The binder covers a mostly helical surface on RNA polymerase from Bacillaceae, where aromatic and aliphatic side chains sit among charged and polar ones. The target sequence here may be just one domain, and the binder is a 65-residue minibinder. All structures and binding effects below are computed estimates, untested by experiment.

Target sequence: MGLVQRLKEKQESALSELMQLYGDYLLRTAVLLLKDRQAAEEAVQDAFITAYEKINQLEDDDKVKSWMTAILVNRCRAQMRKRNWKHVFLSFDLVERFREDDLHRGPEESLLLLAENQHLSSAIQELNYKYREAIILFYFNEMKISEISEQLNVNENTVKARLSRGRSLLKEILMRGGDESGEGKIKKTAR

Starting binder: MSEEIFELIRAILRQFVEAEKKGDEEKAHDALRGLVRTIWLFQTYGKSPENYKKIIKYAKDVLAQ

Modelled complex:
């Protein structure tokens, strides 16, 4: 009996397995979208609670990952509107249970990779939300343009335009941040 | 603290920036996809020596495309 079917039968061990499979994936998505680790942890927690309550709405068991992603994105959008209030909180302990030490955030490795990852992540987080959301869903979550179109309720041409604009803005932000030697003398005429 | 994965990630990032500057949309797209995927794989699986070797190979393949 598969994981989704056991979750439909409300087996709590199935919920724990779901958290272990998708917790890190969803958390990293939420951190990128929300720019706030605590808010991201709450959004992930809420998404798993929602999944446990609503798993019978999932019509195709093979689509559980995209279904969870959709739940998370909707929660992140709600959090964006509430972020000026800083502590509406559920227990961080639940999120920590499926975030294992094996996520490999050791100080030394994390410091080096964090600097490069933080450069890209910071650039993504400078984007207005609609561009940031499209970039994250397409490049990180690897959703098809048609799936993003359905999730965001915009046509596919709008998704493509947001991706193209998002990449162009990312490039501008990344160029400001550090690589002076490559083109500094010529590109200062850009508009 | 100089690890090979760090230098590969930096190289892919530069590849993305250069492709966008040239208007090479397909190459910019492929570079950004490879970059995000390399970072994700390393953060998720990079502590395992056998997975680390696979991640290095993947990142080199991204640069070579």
């Amino acid at each position: 009996m598969g994981l989704v079917q056991r979750l439909k039968e409300k087996q709590e061990s199935a919920l724990s397995e779901l958290m272990q499979l998708y917790g890190d994936y969803l958390l990293r998505t939420a951190v990128l979208l929300l720019k706030d680790r605590q808010a991201a942890e709450e959004a992930v927690q809420d998404a798993f609670i929602t999944a446990y309550e609503k798993i019978n709405q999932l019509e195709d068991d093979d689509k559980v990952k995209s279904w969870m992603t959709a739940i998370l994105v909707n929660r992140c959008r709600a959090q964006m509107r509430k972020r000026n209030w800083k502590h509406v909180f559920l227990s961080f302990d639940l999120v920590e249970r499926f975030r294992e030490d094996d996520l490999h955030r050791g100080p030394e490795e994390s410091l080096l990779l964090l600097a490069e990852n933080q450069h890209l992540s910071s650039a993504i987080q400078e984007l207005n939300y609609k561009y940031r959301e499209a970039i994250i869903l397409f490049y990180f979550n690897e959703m098809k343009i048609s799936e993003i179109s359905e999730q965001l309720n915009v046509n596919e041409n709008t998704v493509k335009a947001r991706l193209s604009r998002g990449r162009s803005l990312l490039k501008e932000i990344l160029m400001r941040g550090g690589d002076e030697s490559g083109e500094g003398k010529i590109k200062k005429t850009a508009r | 603290m100089s690890e090979e994965i760090f230098e590969l990630i930096r190289a892919i990032l530069r590849q993305f920036v250069e492709a966008e500057k040239k208007g090479d949309e397909e190459k910019a797209h492929d570079a950004l996809r490879g970059l995000v995927r390399t970072i994700w794989l390393f953060q998720t699986y990079g502590k395992s020596p056998e997975n680390y070797k696979k991640i290095i190979k993947y990142a080199k393949d991204v640069l070579a495309q």

## Round 1: F6K

Predicted binding improves greatly after F6K, in binder helix 1. The starting design has no reliable placement on the target, whereas this variant docks with K6 against target E116. A lysine plausibly suits that acidic neighbor better than a phenyl ring does. This becomes the current lead.

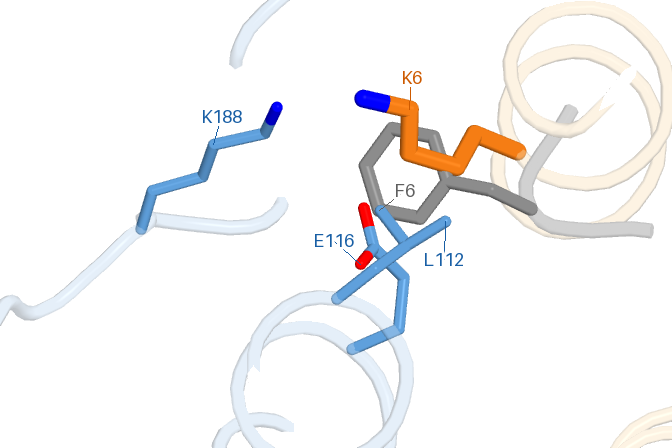
F6K, with the old side chain in gray, the new one in orange, and target L112, E116 and K188 in blue. These views use one predicted model apiece and draw its polar contacts as dashes; a bond that most other predictions lack is treated as absent in the text.

## Round 2: R33F

R33F, in helix 2, is predicted to weaken binding sharply. Binder R33 lies against target Y139, and with phenylalanine there the model finds no convincing complex. Arginine's reach and polar tip may supply something that a ring cannot, and the lead keeps it.

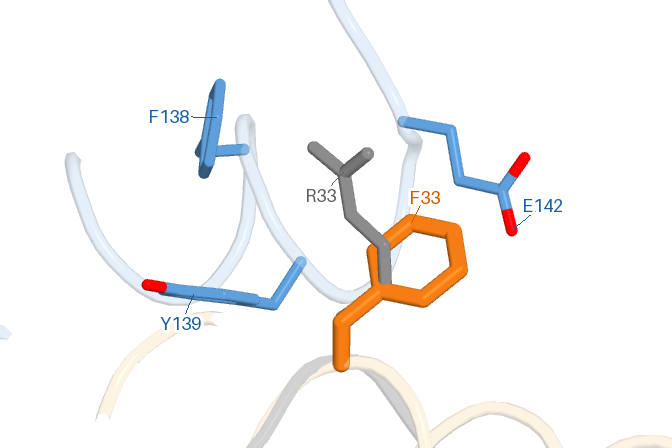
R33F laid onto the earlier design's pose, with target F138, Y139 and E142.

## Round 3: Q43L

If Q43L is made, binding is likely to be comparable. On helix 2, the glutamine only grazes target L113 and N117, and leucine is just as loosely engaged with target R28, L114 and N117. Binder W40 picks up target Y25, but there is no net gain and the swap is dropped.

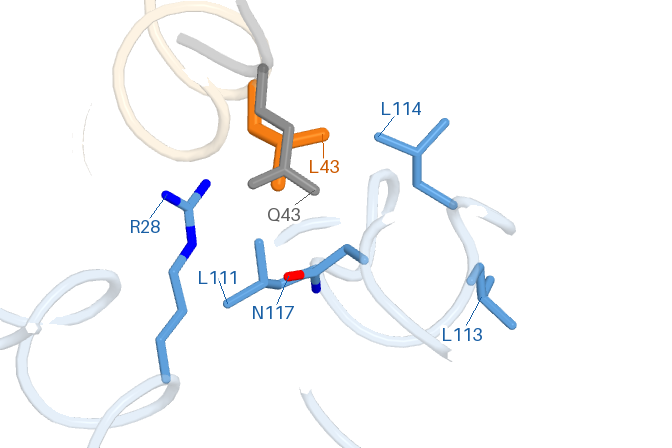
Q43L with target R28, L111, L113, L114 and N117.

## Round 4: H29I

H29I gives a binder predicted to be on par with the current lead. H29, in helix 2, rests on target F138 and hydrogen bonds to target Y139. The variant docks differently, with isoleucine brushing target I49 and E53, so the tie says little about isoleucine at the original site. H29 stays.

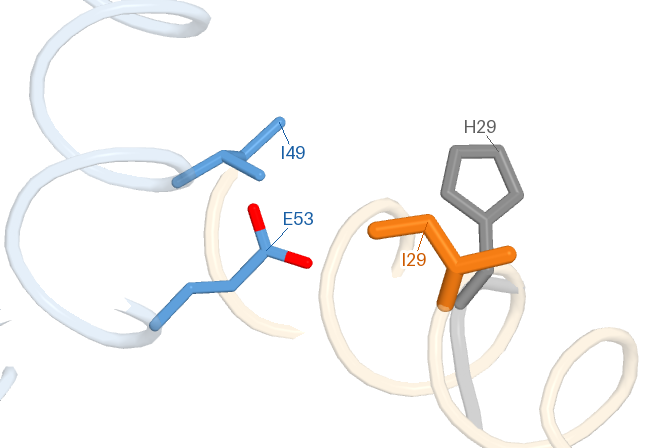
H29I with target I49 and E53, the old binder laid onto the new pose.

## Round 5: R33W

With R33W in place, the modeled binder falls far short of the current lead. Giving up the arginine that meets target Y139 again leaves no trustworthy pose. Two aromatics of different sizes fare alike, which suggests that the position needs flexibility or charge. R33 is retained.

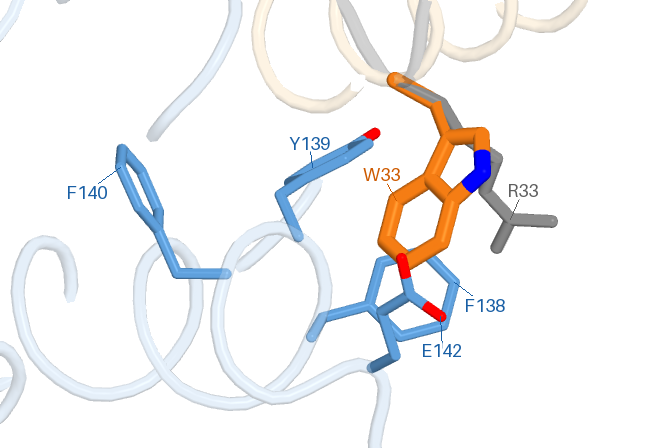
R33W laid onto the earlier design's pose, with target F138, Y139, F140 and E142.

## Round 6: L32V

The L32V variant performs far worse than the current lead in the predictions. L32, on helix 2, nestles against target Y139 and R167, while the valine variant adopts another pose, meeting target I49, Y52 and E53. Shorter, beta-branched valine may fill the original site poorly, and it also favors helices less. The swap is rejected.

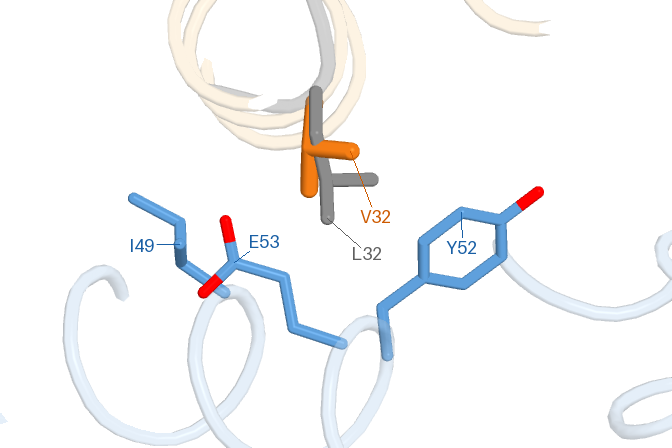
L32V with target I49, Y52 and E53, the old binder laid onto the new pose.

## Round 7: R14E

Predicted binding is reduced after R14E, in helix 1. Neither side chain keeps a consistent contact with the target, and binder Q43 even gains a hydrogen bond to target R28. The contacts don't explain the loss. The lead keeps R14.

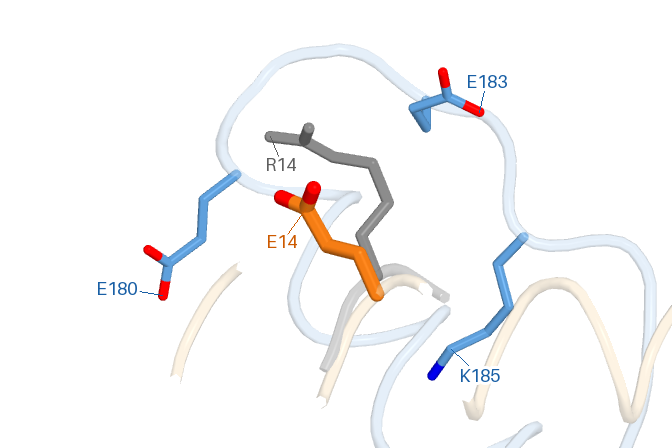
R14E with target E180, E183 and K185.

## Round 8: V17Y

V17Y is predicted to leave binding about unchanged. V17, in helix 1, sits on the hydrophobic target pair L174 and M175. The tyrosine variant docks another way, leaning on target K10 and hydrogen bonding to its backbone. That is no evidence that a ring fits the valine's site, and the swap is not carried forward.

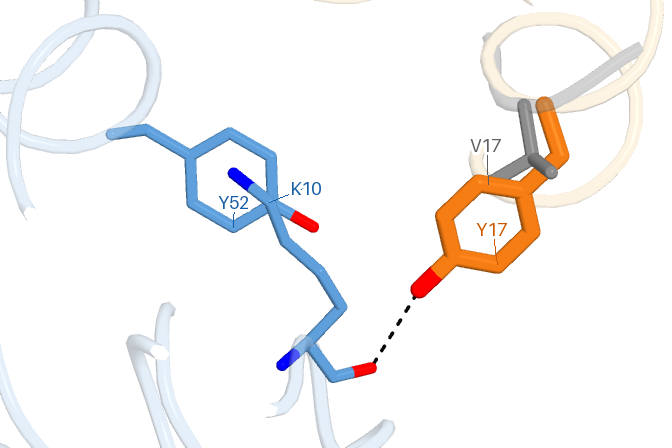
V17Y with target K10 and Y52, the old binder laid onto the new pose.

## Round 9: L32Y

If L32Y is made, binding is expected to be much poorer. Leucine fits against target Y139 and R167, but the tyrosine variant cannot be placed with any certainty. Together with the valine result, this suggests a site that is selective for size and shape. L32 stays.

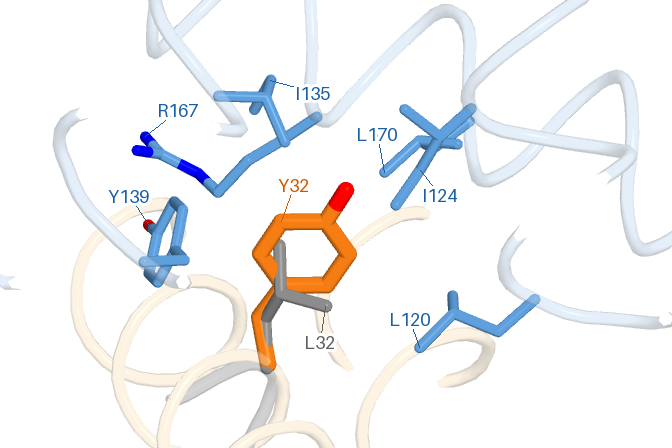
L32Y laid onto the earlier design's pose, with target L120, I124, I135, Y139, R167 and L170.

## Round 10: E20L

E20L gives a much poorer predicted binder than the current lead. E20, on helix 1, lies along target R167 and K171 and forms a salt bridge with the arginine. Leucine touches both but cannot pair with a charge, and binder L32 also loses its contact with target R167. The missing salt bridge is the likeliest cause. E20 is kept.

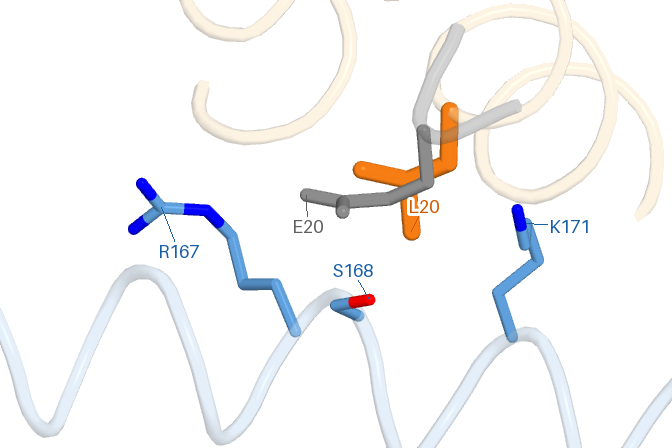
E20L with target R167, S168 and K171.

## Round 11: I39Q

With I39Q in place, the binder is predicted to outbind the current lead. On helix 2, isoleucine presses against target N117. With glutamine the pose shifts, and the side chain lightly touches target E116, N117 and L120. An amide may suit this partly polar spot better, though such faint contacts cannot settle the reason. The new lead carries F6K and I39Q.

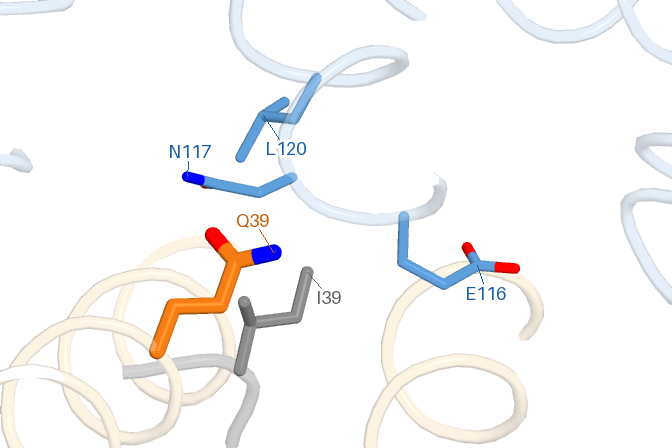
I39Q with target E116, N117 and L120.

## Round 12: F42Y

The F42Y variant performs on par with the current lead in the model. Either ring on helix 2 rests against target L113, so the added hydroxyl seems to contribute little. F42 stays.

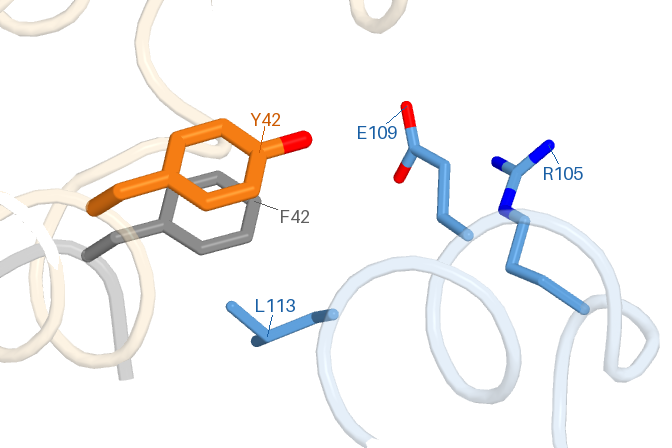
F42Y with target R105, E109 and L113.

## Round 13: I9L

Predicted binding is essentially unchanged after I9L. Neither isomer at this helix 1 position engages the target steadily. Binder L32 gains a contact with target L120 without evident benefit, and the swap is left out.

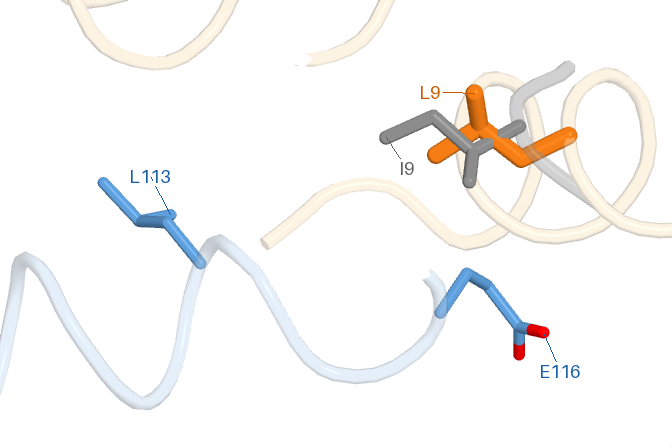
I9L with target L113 and E116.

## Round 14: L35A

L35A, in helix 2, is predicted to strengthen binding. The leucine bears on target L120, which alanine hardly reaches. As the pose shifts, binder L13 meets target L120, and binder F16 and V17 meet target K171, while binder K21 lets go of that lysine. Removing bulk from one helix may let the other settle more closely. L35A joins the lead.

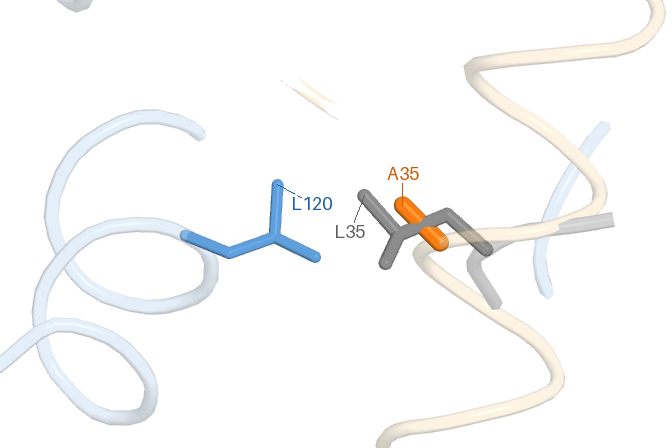
L35A with target L120.

## Round 15: V17K

If V17K is made, binding is expected to be far poorer. Valine and lysine both contact target K171, L174 and M175, so the difference probably lies in chemistry. The swap puts a positive charge beside another lysine and over two hydrophobic side chains. The uncharged tyrosine tried earlier tied with its lead, but in a different pose. V17 stays.

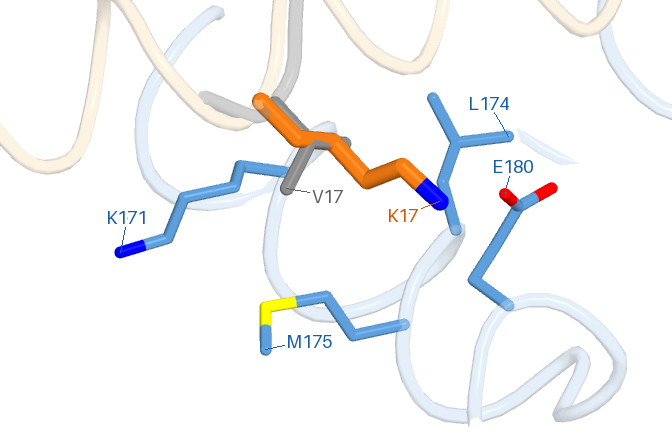
V17K with target K171, L174, M175 and E180.

## Round 16: R37L

R37L gives a binder predicted to be far weaker than the current lead. R37, on helix 2, forms a salt bridge with target E142, whereas leucine only skims target Y139, F140 and E142. Those glancing contacts apparently cannot replace the charge pair, and the swap is rejected.

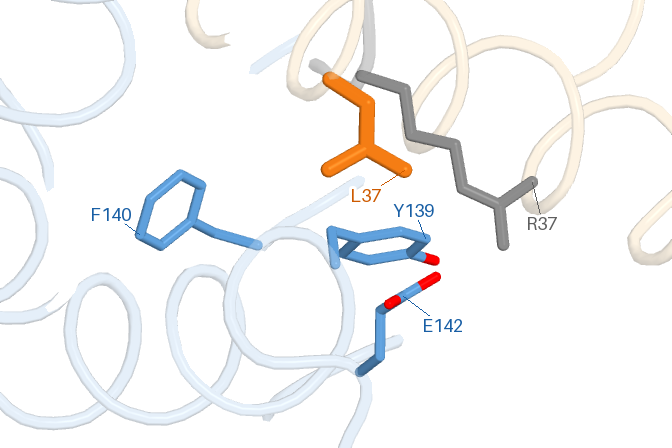
R37L with target Y139, F140 and E142.

## What the predictions favor

The best design of the series carries F6K, L35A and I39Q. It ranks far above the start in predicted binding, and its interface is modeled with confidence.

Final binder: MSEEIKELIRAILRQFVEAEKKGDEEKAHDALRGAVRTQWLFQTYGKSPENYKKIIKYAKDVLAQ

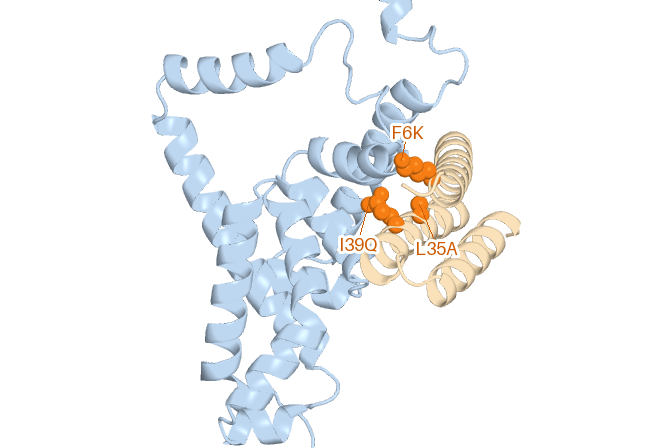
The whole final complex, with the target in pale blue, the binder in pale orange, and the side chains that differ from the start as orange spheres.

The predictions favor a hydrophobic center. Binder L13, F16 and V17 together cover target L120, L170, L174 and M175, while binder L32, V36 and W40 cover target Y139, F140 and Y25. Position 32 does best with leucine, and a small nonpolar residue suits position 17. Trimming can also pay, since alanine beats leucine at 35.

Around that center, they favor complementary charges and hydrogen bonds. Binder K6 and R10 face target E116, binder E20 and E25 pair with target R167, and binder R37 pairs with target E142. Binder R33 lies on target Y139 and hydrogen bonds to the backbone of target F138. Binder H29, Q39 and Q43 hydrogen bond to target Y139, S121 and R28, respectively. Among these, the swaps support K6, E20, R33, R37 and Q39, while the others rest on the modeled structure alone.

The changes to avoid, by these predictions, are aromatics at 33, valine or tyrosine at 32, lysine at 17, glutamate at 14, and leucine in place of the salt-bridging residues at 20 and 37.